Mutating an antibody Fv against a Synechococcus DUF3764 domain-containing protein

Target, a DUF3764 domain-containing protein from an unclassified Synechococcus: MLTHIVTFDLAVPYSQWLEGFDAHAAKRTEFGITTVFRGKAADADDKVCVILQAEPGVLERFMEASAEAMKDAGHKPETTQVKVYTA

Starting Fv, numbered sequentially along each chain: VH: QVQLLESGAVLARPGTSVKISCKASGFTITNFSMHWVKQRPGQGLEWIGGNDLIIGETMYDPKFQGRVTITADTSTSTVFMELSSLRSEDTAVYYCARGFPHTFRYWGQGTLVTVSS VL: DIQMTQSPSSLSASVGDRVTITCKASQDISDRLSWYQQKPEKAPKSLIYYANRLVDGVPSRFSGSGSGTDYTLTISSLQPEDFATYYCLQLNKLSATFGGGTKVEIK

This is the structural model for those sequences.
């Protein structure tokens, strides 16, 4: 089980992105992904942090399968940063 | 690249049914909703209904409820619209479109259905 | 059911003109509005999403504005390729309504 801190920028306001992110909650559960945190930067409406827990390789497969939907929801893919932690 | 390829034009008689297809490529259809839109000659765009493939739910505009069935085969990445009891006012171009979250970003080229006696 | 009232139904304009098209929703749609361009015998083309965000590859002379129930598409300097019919759409989950369309014609 790995903990992923994922940050990225948006092409839309956070509230609009959040609708798309929440619409795929069941898909994340199906992939075995647990959402620990989702939020925006305290001083910006277009910078996101999500903290996700999944087995090795799972998040990468989910992001690859969801790339078009993430872009339509306002994710700027070139801004994505992932830091990985284990306990 | 995203593509939506609709089935070919149909010439149909009144009272029969037509089933048209929309094959998707370049994306995973179960991450989106898929919609059907009618346009009669010289007229505007009219939403028929949609299939939210994320959650497996289907909705129809009340005007089409009871005569239209929208289905999907996710194994072939294909969505279908069947319109029954055809009449002359069903002569139109029928578009499929990919929706998520609030925009029809990609459209099929359209399928002309002509209903004539 | 959400109704969309688009105006005008048609307009005549010259190349270089500023063109404004409006859509009014029967209730608050919270920026869940998009704009489309359609040329004769072609599928509609997406222009604007989330009320005011430009689709990649669409010229910057197109812009969207508004909020709540009142939305506007603006073409700042009309070009020959912009003569077409324009539609707004509200889409909220599986509830969708098009505006009646605005035909932009050469004066």
């Amino acid at each position: 089980m790995l903990t992923h801190i994922v940050t990225f920028d948006l092409a839309v306001p956070y509230s609009q992105w959040l609708e798309g992110f929440d619409a795929h909650a069941a898909k994340r559960t199906e992939f075995g992904i647990t959402t620990v945190f989702r939020g925006k930067a305290a001083d910006a409406d277009d910078k996101v942090c999500v903290i996700l827990q999944a087995e090795p390789g799972v998040l990468e497969r989910f992001m690859e399968a969801s790339a078009e939907a993430m872009k339509d929801a306002g994710h700027k893919p070139e801004t994505t940063q992932v830091k990985v932690y284990t306990a | 690249q995203v593509q939506l390829l609709e089935s070919g034009a149909v010439l149909a008689r009144p009272g029969t049914s037509v089933k048209i297809s929309c094959k998707a490529s370049g994306f995973t259809i179960t991450n989106f909703s898929m919609h059907w839109v009618k346009q009669r000659p010289g007229q505007g765009l009219e939403w028929i209904g949609g299939n939210d493939l994320i959650i497996g739910e289907t909705m129809y505009d009340p005007k089409f409820q009871g005569r239209v069935t929208i289905t999907a085969d996710t194994s072939t990445s294909t969505v279908f619209m069947e319109l029954s009891s055809l009449r002359s006012e069903d002569t139109a171009v029928y578009y499929c479109a990919r929706g998520f979250p609030h925009t029809f970003r990609y459209w099929g080229q359209g399928t002309l259905v002509t209903v004539s006696s | 059911d959400i109704q969309m009232t688009q105006s005008p139904s048609s307009l005549s304009a010259s190349v270089g003109d500023r063109v404004t098209i409006t859509c009014k929703a029967s209730q608050d749609i919270s920026d869940r509005l998009s704009w489309y361009q359609q040329k004769p015998e072609k599928a509609p083309k997406s222009l604007i999403y989330y009320a005011n965000r430009l689709v990649d590859g669409v010229p910057s002379r197109f812009s969207g504005s508004g909020s709540g129930t009142d939305y506007t598409l603006t073409i700042s300097s009309l070009q020959p390729e912009d003569f077409a019919t324009y539609y707004c759409l509200q889409l909220n989950k599986l509830s969708a309504t098009f505006g009646g369309g605005t035909k932009v014609e050469i004066k």

All structures and effects described here are predictions from a model, and none has been checked by experiment.

1. Heavy-chain G26K/F100Y is predicted to bind worse than the starting design. In CDR-H1, Gly26 only grazes target Glu68, and Lys26 finds no lasting partner. In CDR-H3, Tyr100 keeps the phenylalanine's packing on target Gly20, His24 and Ala69, reaches Asp72 and Ala73, and hydrogen-bonds to His24 and the Gly20 backbone. However, heavy-chain Phe27 leaves target Glu68 and light-chain Arg53 leaves target Val12. The two mutations' effects cannot be separated here.

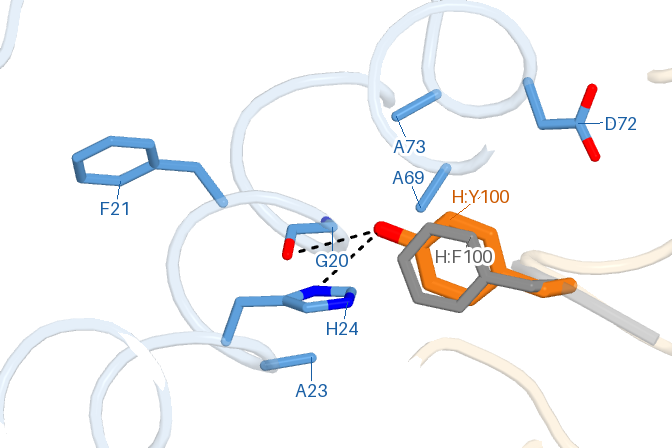
Heavy-chain F100Y near target Gly20, His24 and Ala69, with the old side chain gray, the new one orange and target residues blue. Here and below, any dashes link polar atoms that lie close in one sampled model; the discussion ignores those that don't recur across predictions.

2. Light-chain R32F is expected to reduce affinity sharply. Arg32 in CDR-L1 forms a salt bridge with target Glu19, whereas the candidate has no reliable pose. A phenyl ring cannot pair with a carboxylate, which probably explains the loss.

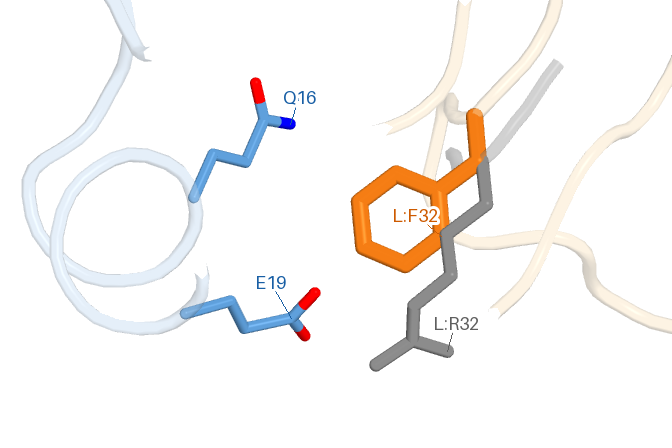
Light-chain R32F beside target Gln16 and Glu19.

3. Light-chain R53N is a better predicted binder and becomes the incumbent, the design to beat. Arg53 in CDR-L2 hydrogen-bonds to the backbone of target Ala11 and lies against Val12, while Asn53 only brushes these loop residues. The thinner contacts do not explain the gain.

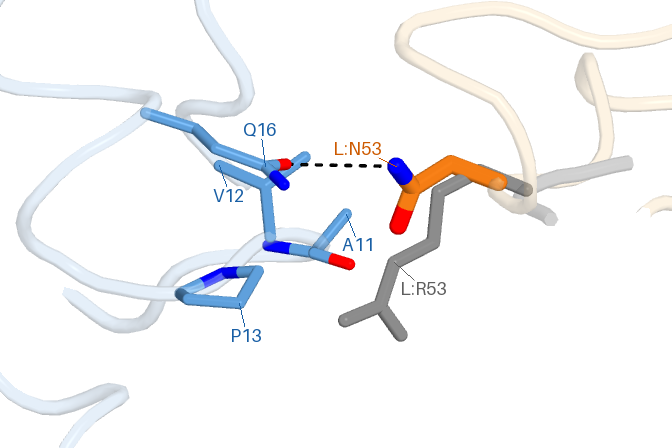
Light-chain R53N near target Ala11, Val12 and Gln16.

4. Heavy-chain F100N is computed to be strongly unfavorable. Phe100 rests on target Gly20, His24 and Ala69, but with asparagine the model cannot place the antibody with confidence. Glycine and alanine leave room on a helix surface that a small polar amide probably cannot fill.

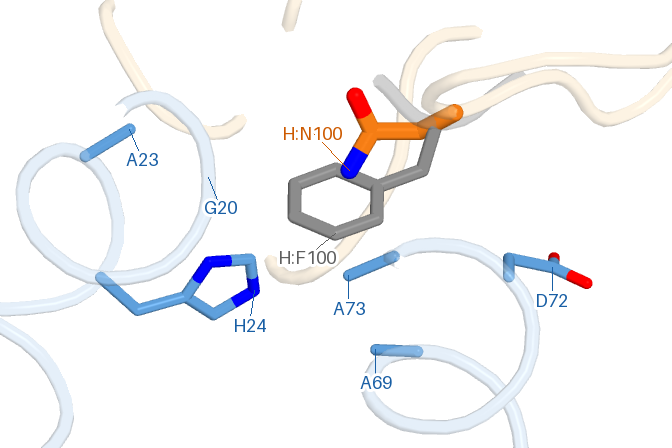
Heavy-chain F100N among target Gly20, His24 and Ala69.

5. With heavy-chain I54H, the candidate is predicted to bind far worse. Ile54 in CDR-H2 leans on target His24, and the histidine version yields no dependable complex. A branched hydrocarbon may fit this spot better than a flat, polar ring.

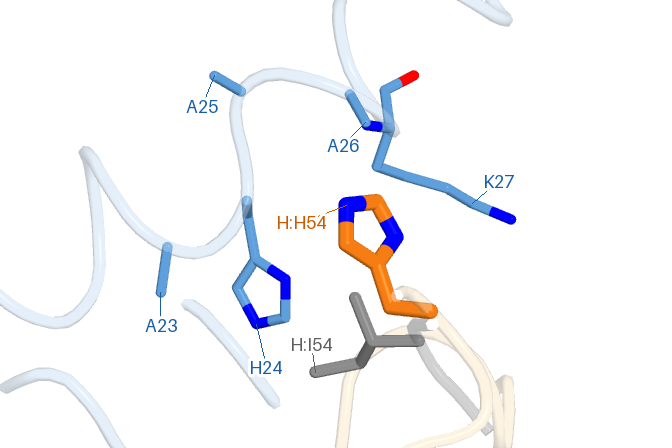
Heavy-chain I54H near target Ala23, His24 and Lys27.

6. Heavy-chain P101L with light-chain A96G is expected to enhance affinity, and both mutations join the incumbent. Pro101 in CDR-H3 touches target Asp72 and Ala73. Leu101 instead covers target Glu19 and Gly20, while heavy-chain Phe100 takes over the proline's contacts and heavy-chain Asn31 stops packing on target His24. Light-chain position 96 in CDR-L3 has no persistent target contact with either residue. Broader CDR-H3 packing may help, but this candidate cannot apportion the credit.

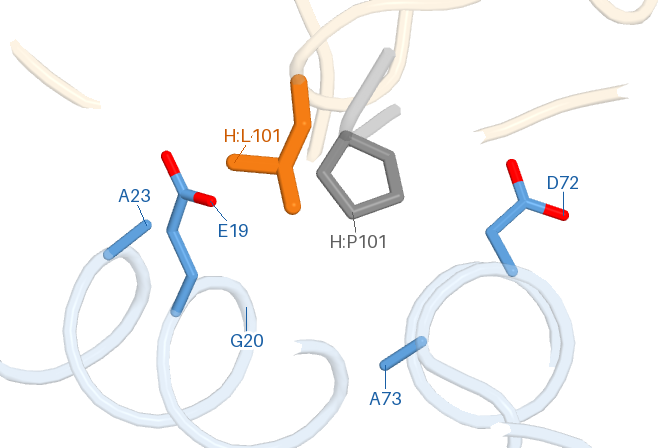
Heavy-chain P101L with target Glu19, Gly20, Asp72 and Ala73.

7. Light-chain N53R, a reversion, gives a much poorer predicted binder. In the current incumbent, Asn53 sits against target Val12 and hydrogen-bonds to Gln16. Arg53 gives up both for contact with target Pro13, and heavy-chain Val2 loses target Glu68. The short amide appears better suited to this site than a long, charged side chain.

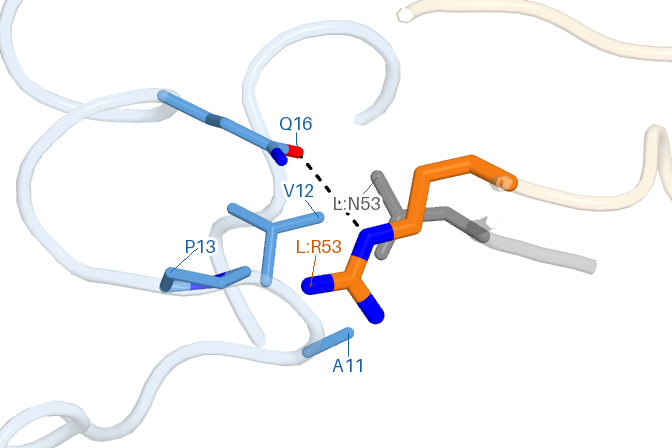
Light-chain N53R beside target Val12, Pro13 and Gln16.

8. Heavy-chain R105G is expected to reduce affinity greatly. Arg105 in CDR-H3 makes a salt bridge with target Asp72, and the glycine candidate has no trustworthy pose. Glycine removes the charge and may also loosen the loop, so either effect could be responsible.

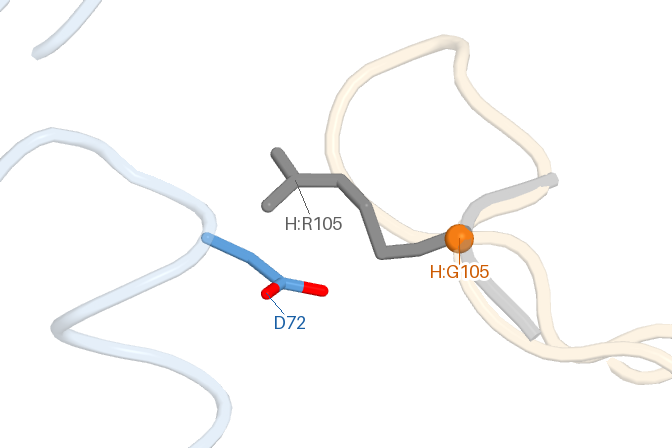
Heavy-chain R105G near target Asp72, with the candidate overlaid on the incumbent's pose.

9. Heavy-chain L101G with light-chain N53R is computed to be highly unfavorable. The pair removes the leucine that covers target Glu19 and Gly20 and the asparagine that meets target Val12 and Gln16, and no convincing complex emerges. N53R alone already carries a large predicted penalty, so the glycine's share is unknown.

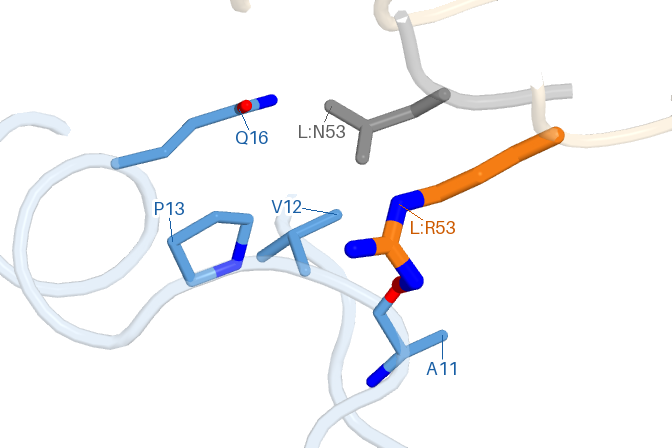
Light-chain N53R, made alongside heavy-chain L101G, near target Val12 and Gln16.

10. Heavy-chain L101P with light-chain N53R is predicted to bind much worse. Pro101 turns from target Glu19 and Gly20 to Asp72 and Ala73, and Arg53 trades target Val12 and Gln16 for Ala11. Heavy-chain Val2 and Phe27 both lose target Glu68. New contacts, including a salt bridge from light-chain Asp56 to target Lys71, apparently do not compensate.

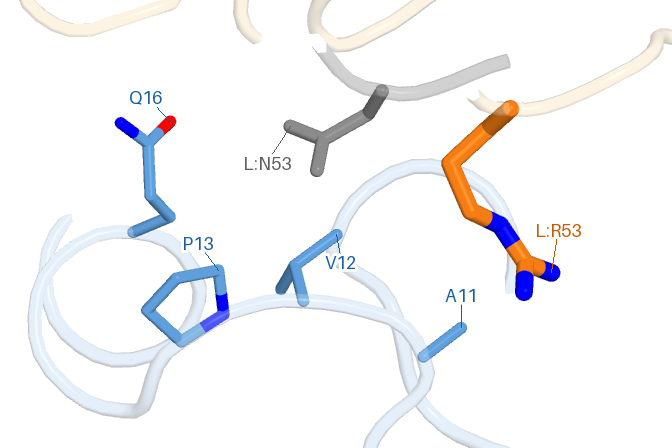
Light-chain N53R, made alongside heavy-chain L101P, near target Ala11, Val12 and Gln16.

11. On its own, heavy-chain L101P is a poorer predicted binder. Pro101 touches target Ala73 in place of Glu19 and Gly20, and heavy-chain Phe100 shifts from target Asp72 and Ala73 toward Ala23. Since light-chain Gly96 is retained, this comparison shows that the leucine itself is favored, plausibly because it lets neighboring CDR-H3 side chains cover more of the target's helices.

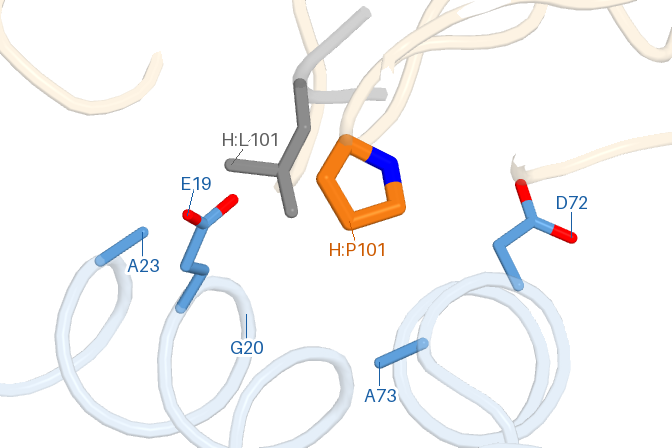
Heavy-chain L101P among target Glu19, Gly20 and Ala73.

12. Heavy-chain H102F is expected to reduce affinity severely. His102 in CDR-H3 hydrogen-bonds to target Glu19, while the phenylalanine candidate cannot be placed reliably. The ring stays aromatic but loses its hydrogen-bond donor, again suggesting that Glu19 needs polar partners.

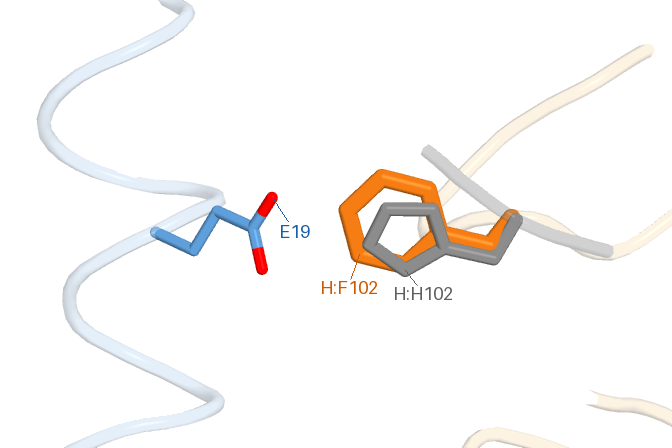
Heavy-chain H102F near target Glu19, with the candidate overlaid on the incumbent's pose.

13. Heavy-chain F100Y is computed to be favorable and is carried forward. Tyr100 covers the same target residues as Phe100, namely Gly20, His24, Ala69, Asp72 and Ala73, and heavy-chain His102 gains packing on target Glu19. The hydroxyl shows no hydrogen bond to the target here, so the contacts explain little. Candidate 1 may have suffered from G26K or from its different background.

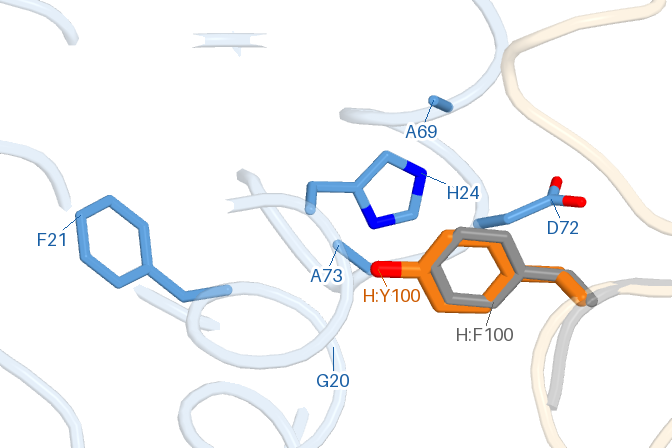
Heavy-chain F100Y with target Gly20, His24, Ala69, Asp72 and Ala73.

14. For light-chain Y50H, the model predicts worse binding. Tyr50 in CDR-L2 lies against target Gln16 and hydrogen-bonds to Glu19. His50 keeps the Gln16 contact and adds a hydrogen bond there, but seems too short to reach Glu19. Heavy-chain His102 also loses its packing on that glutamate.

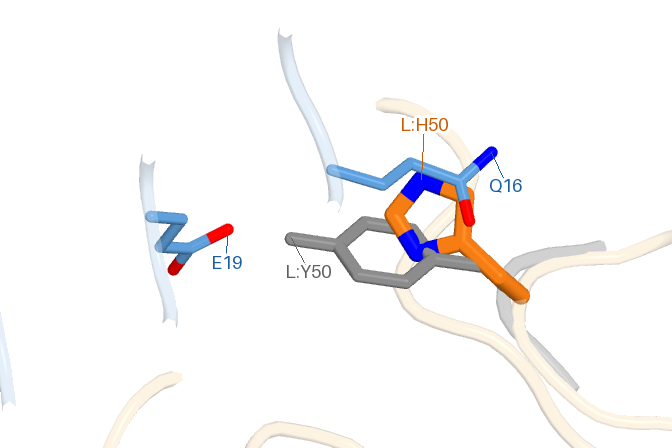
Light-chain Y50H beside target Gln16 and Glu19.

15. Heavy-chain Y100R produces a far poorer predicted binder. The tyrosine's broad packing gives way to a hydrogen bond from Arg100 to the backbone of target Gly20. Heavy-chain Asn31 loses its backbone hydrogen bond to target His24, and heavy-chain Leu101 leaves target Glu19. Taken with F100N, this suggests that the site needs an aromatic face and that length alone is insufficient.

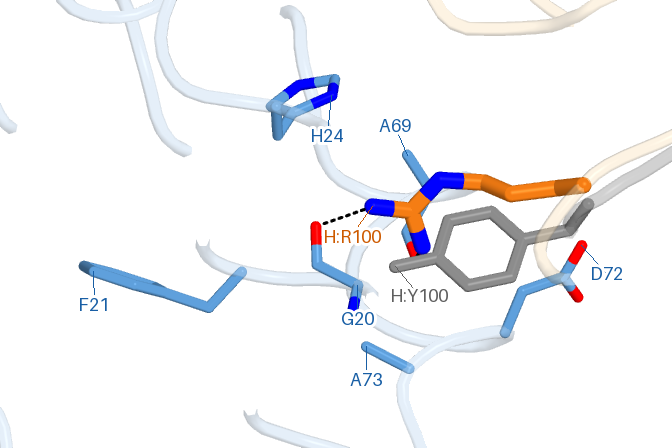
Heavy-chain Y100R among target Gly20, His24, Ala69 and Asp72.

16. Heavy-chain N31L is expected to enhance affinity and is kept. Asn31 in CDR-H1 hydrogen-bonds to the backbone of target Ala65 and, through its own backbone, to target His24. Leu31 retains the latter bond and packs against target His24, Lys27, Ala65 and Ser66. The added nonpolar contact seems to outweigh losing both the Ala65 bond and the bond from heavy-chain Thr30 to target Lys27.

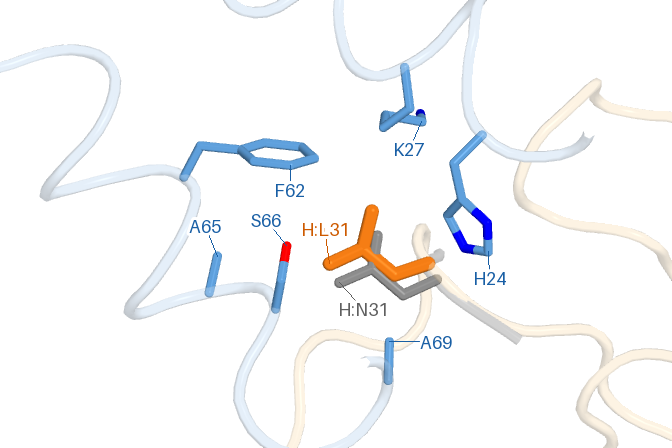
Heavy-chain N31L among target His24, Lys27, Ala65 and Ser66.

The best design is candidate 16, carrying heavy-chain N31L/F100Y/P101L and light-chain R53N/A96G. It is predicted to bind far better than the starting design, and its interface is modelled with confidence.

Final sequence: VH: QVQLLESGAVLARPGTSVKISCKASGFTITLFSMHWVKQRPGQGLEWIGGNDLIIGETMYDPKFQGRVTITADTSTSTVFMELSSLRSEDTAVYYCARGYLHTFRYWGQGTLVTVSS VL: DIQMTQSPSSLSASVGDRVTITCKASQDISDRLSWYQQKPEKAPKSLIYYANNLVDGVPSRFSGSGSGTDYTLTISSLQPEDFATYYCLQLNKLSGTFGGGTKVEIK

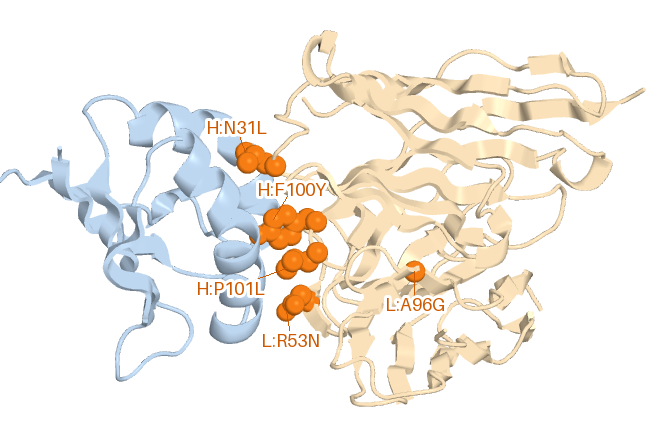
The final complex, with the target pale blue, the binder pale orange and the side chains that differ from the start as orange spheres.

The predictions favor hydrophobic packing across the target's helices. Heavy-chain position 100 needs an aromatic ring, preferably tyrosine in this background, over target Gly20, His24, Ala69, Asp72 and Ala73. Aliphatic side chains suit the positions around it: heavy-chain Leu101 on target Glu19 and Gly20, Leu31 between target His24 and Ala65, and Ile54 on target His24.

They also favor polar partners for the acidic residues. Target Glu19 engages light-chain Arg32 and Tyr50 and heavy-chain His102, while target Asp72 pairs with heavy-chain Arg105. Heavy-chain Arg98 bridges target Glu68 and Asp72, although no candidate varies it. Near target Val12 and Gln16, light-chain position 53 does better with asparagine than with arginine.

By these predictions, a designer should avoid replacing Glu19's polar partners with phenylalanine, shortening light-chain Tyr50, removing heavy-chain Arg105, or putting asparagine or arginine at heavy-chain position 100, proline at 101 or histidine at 54.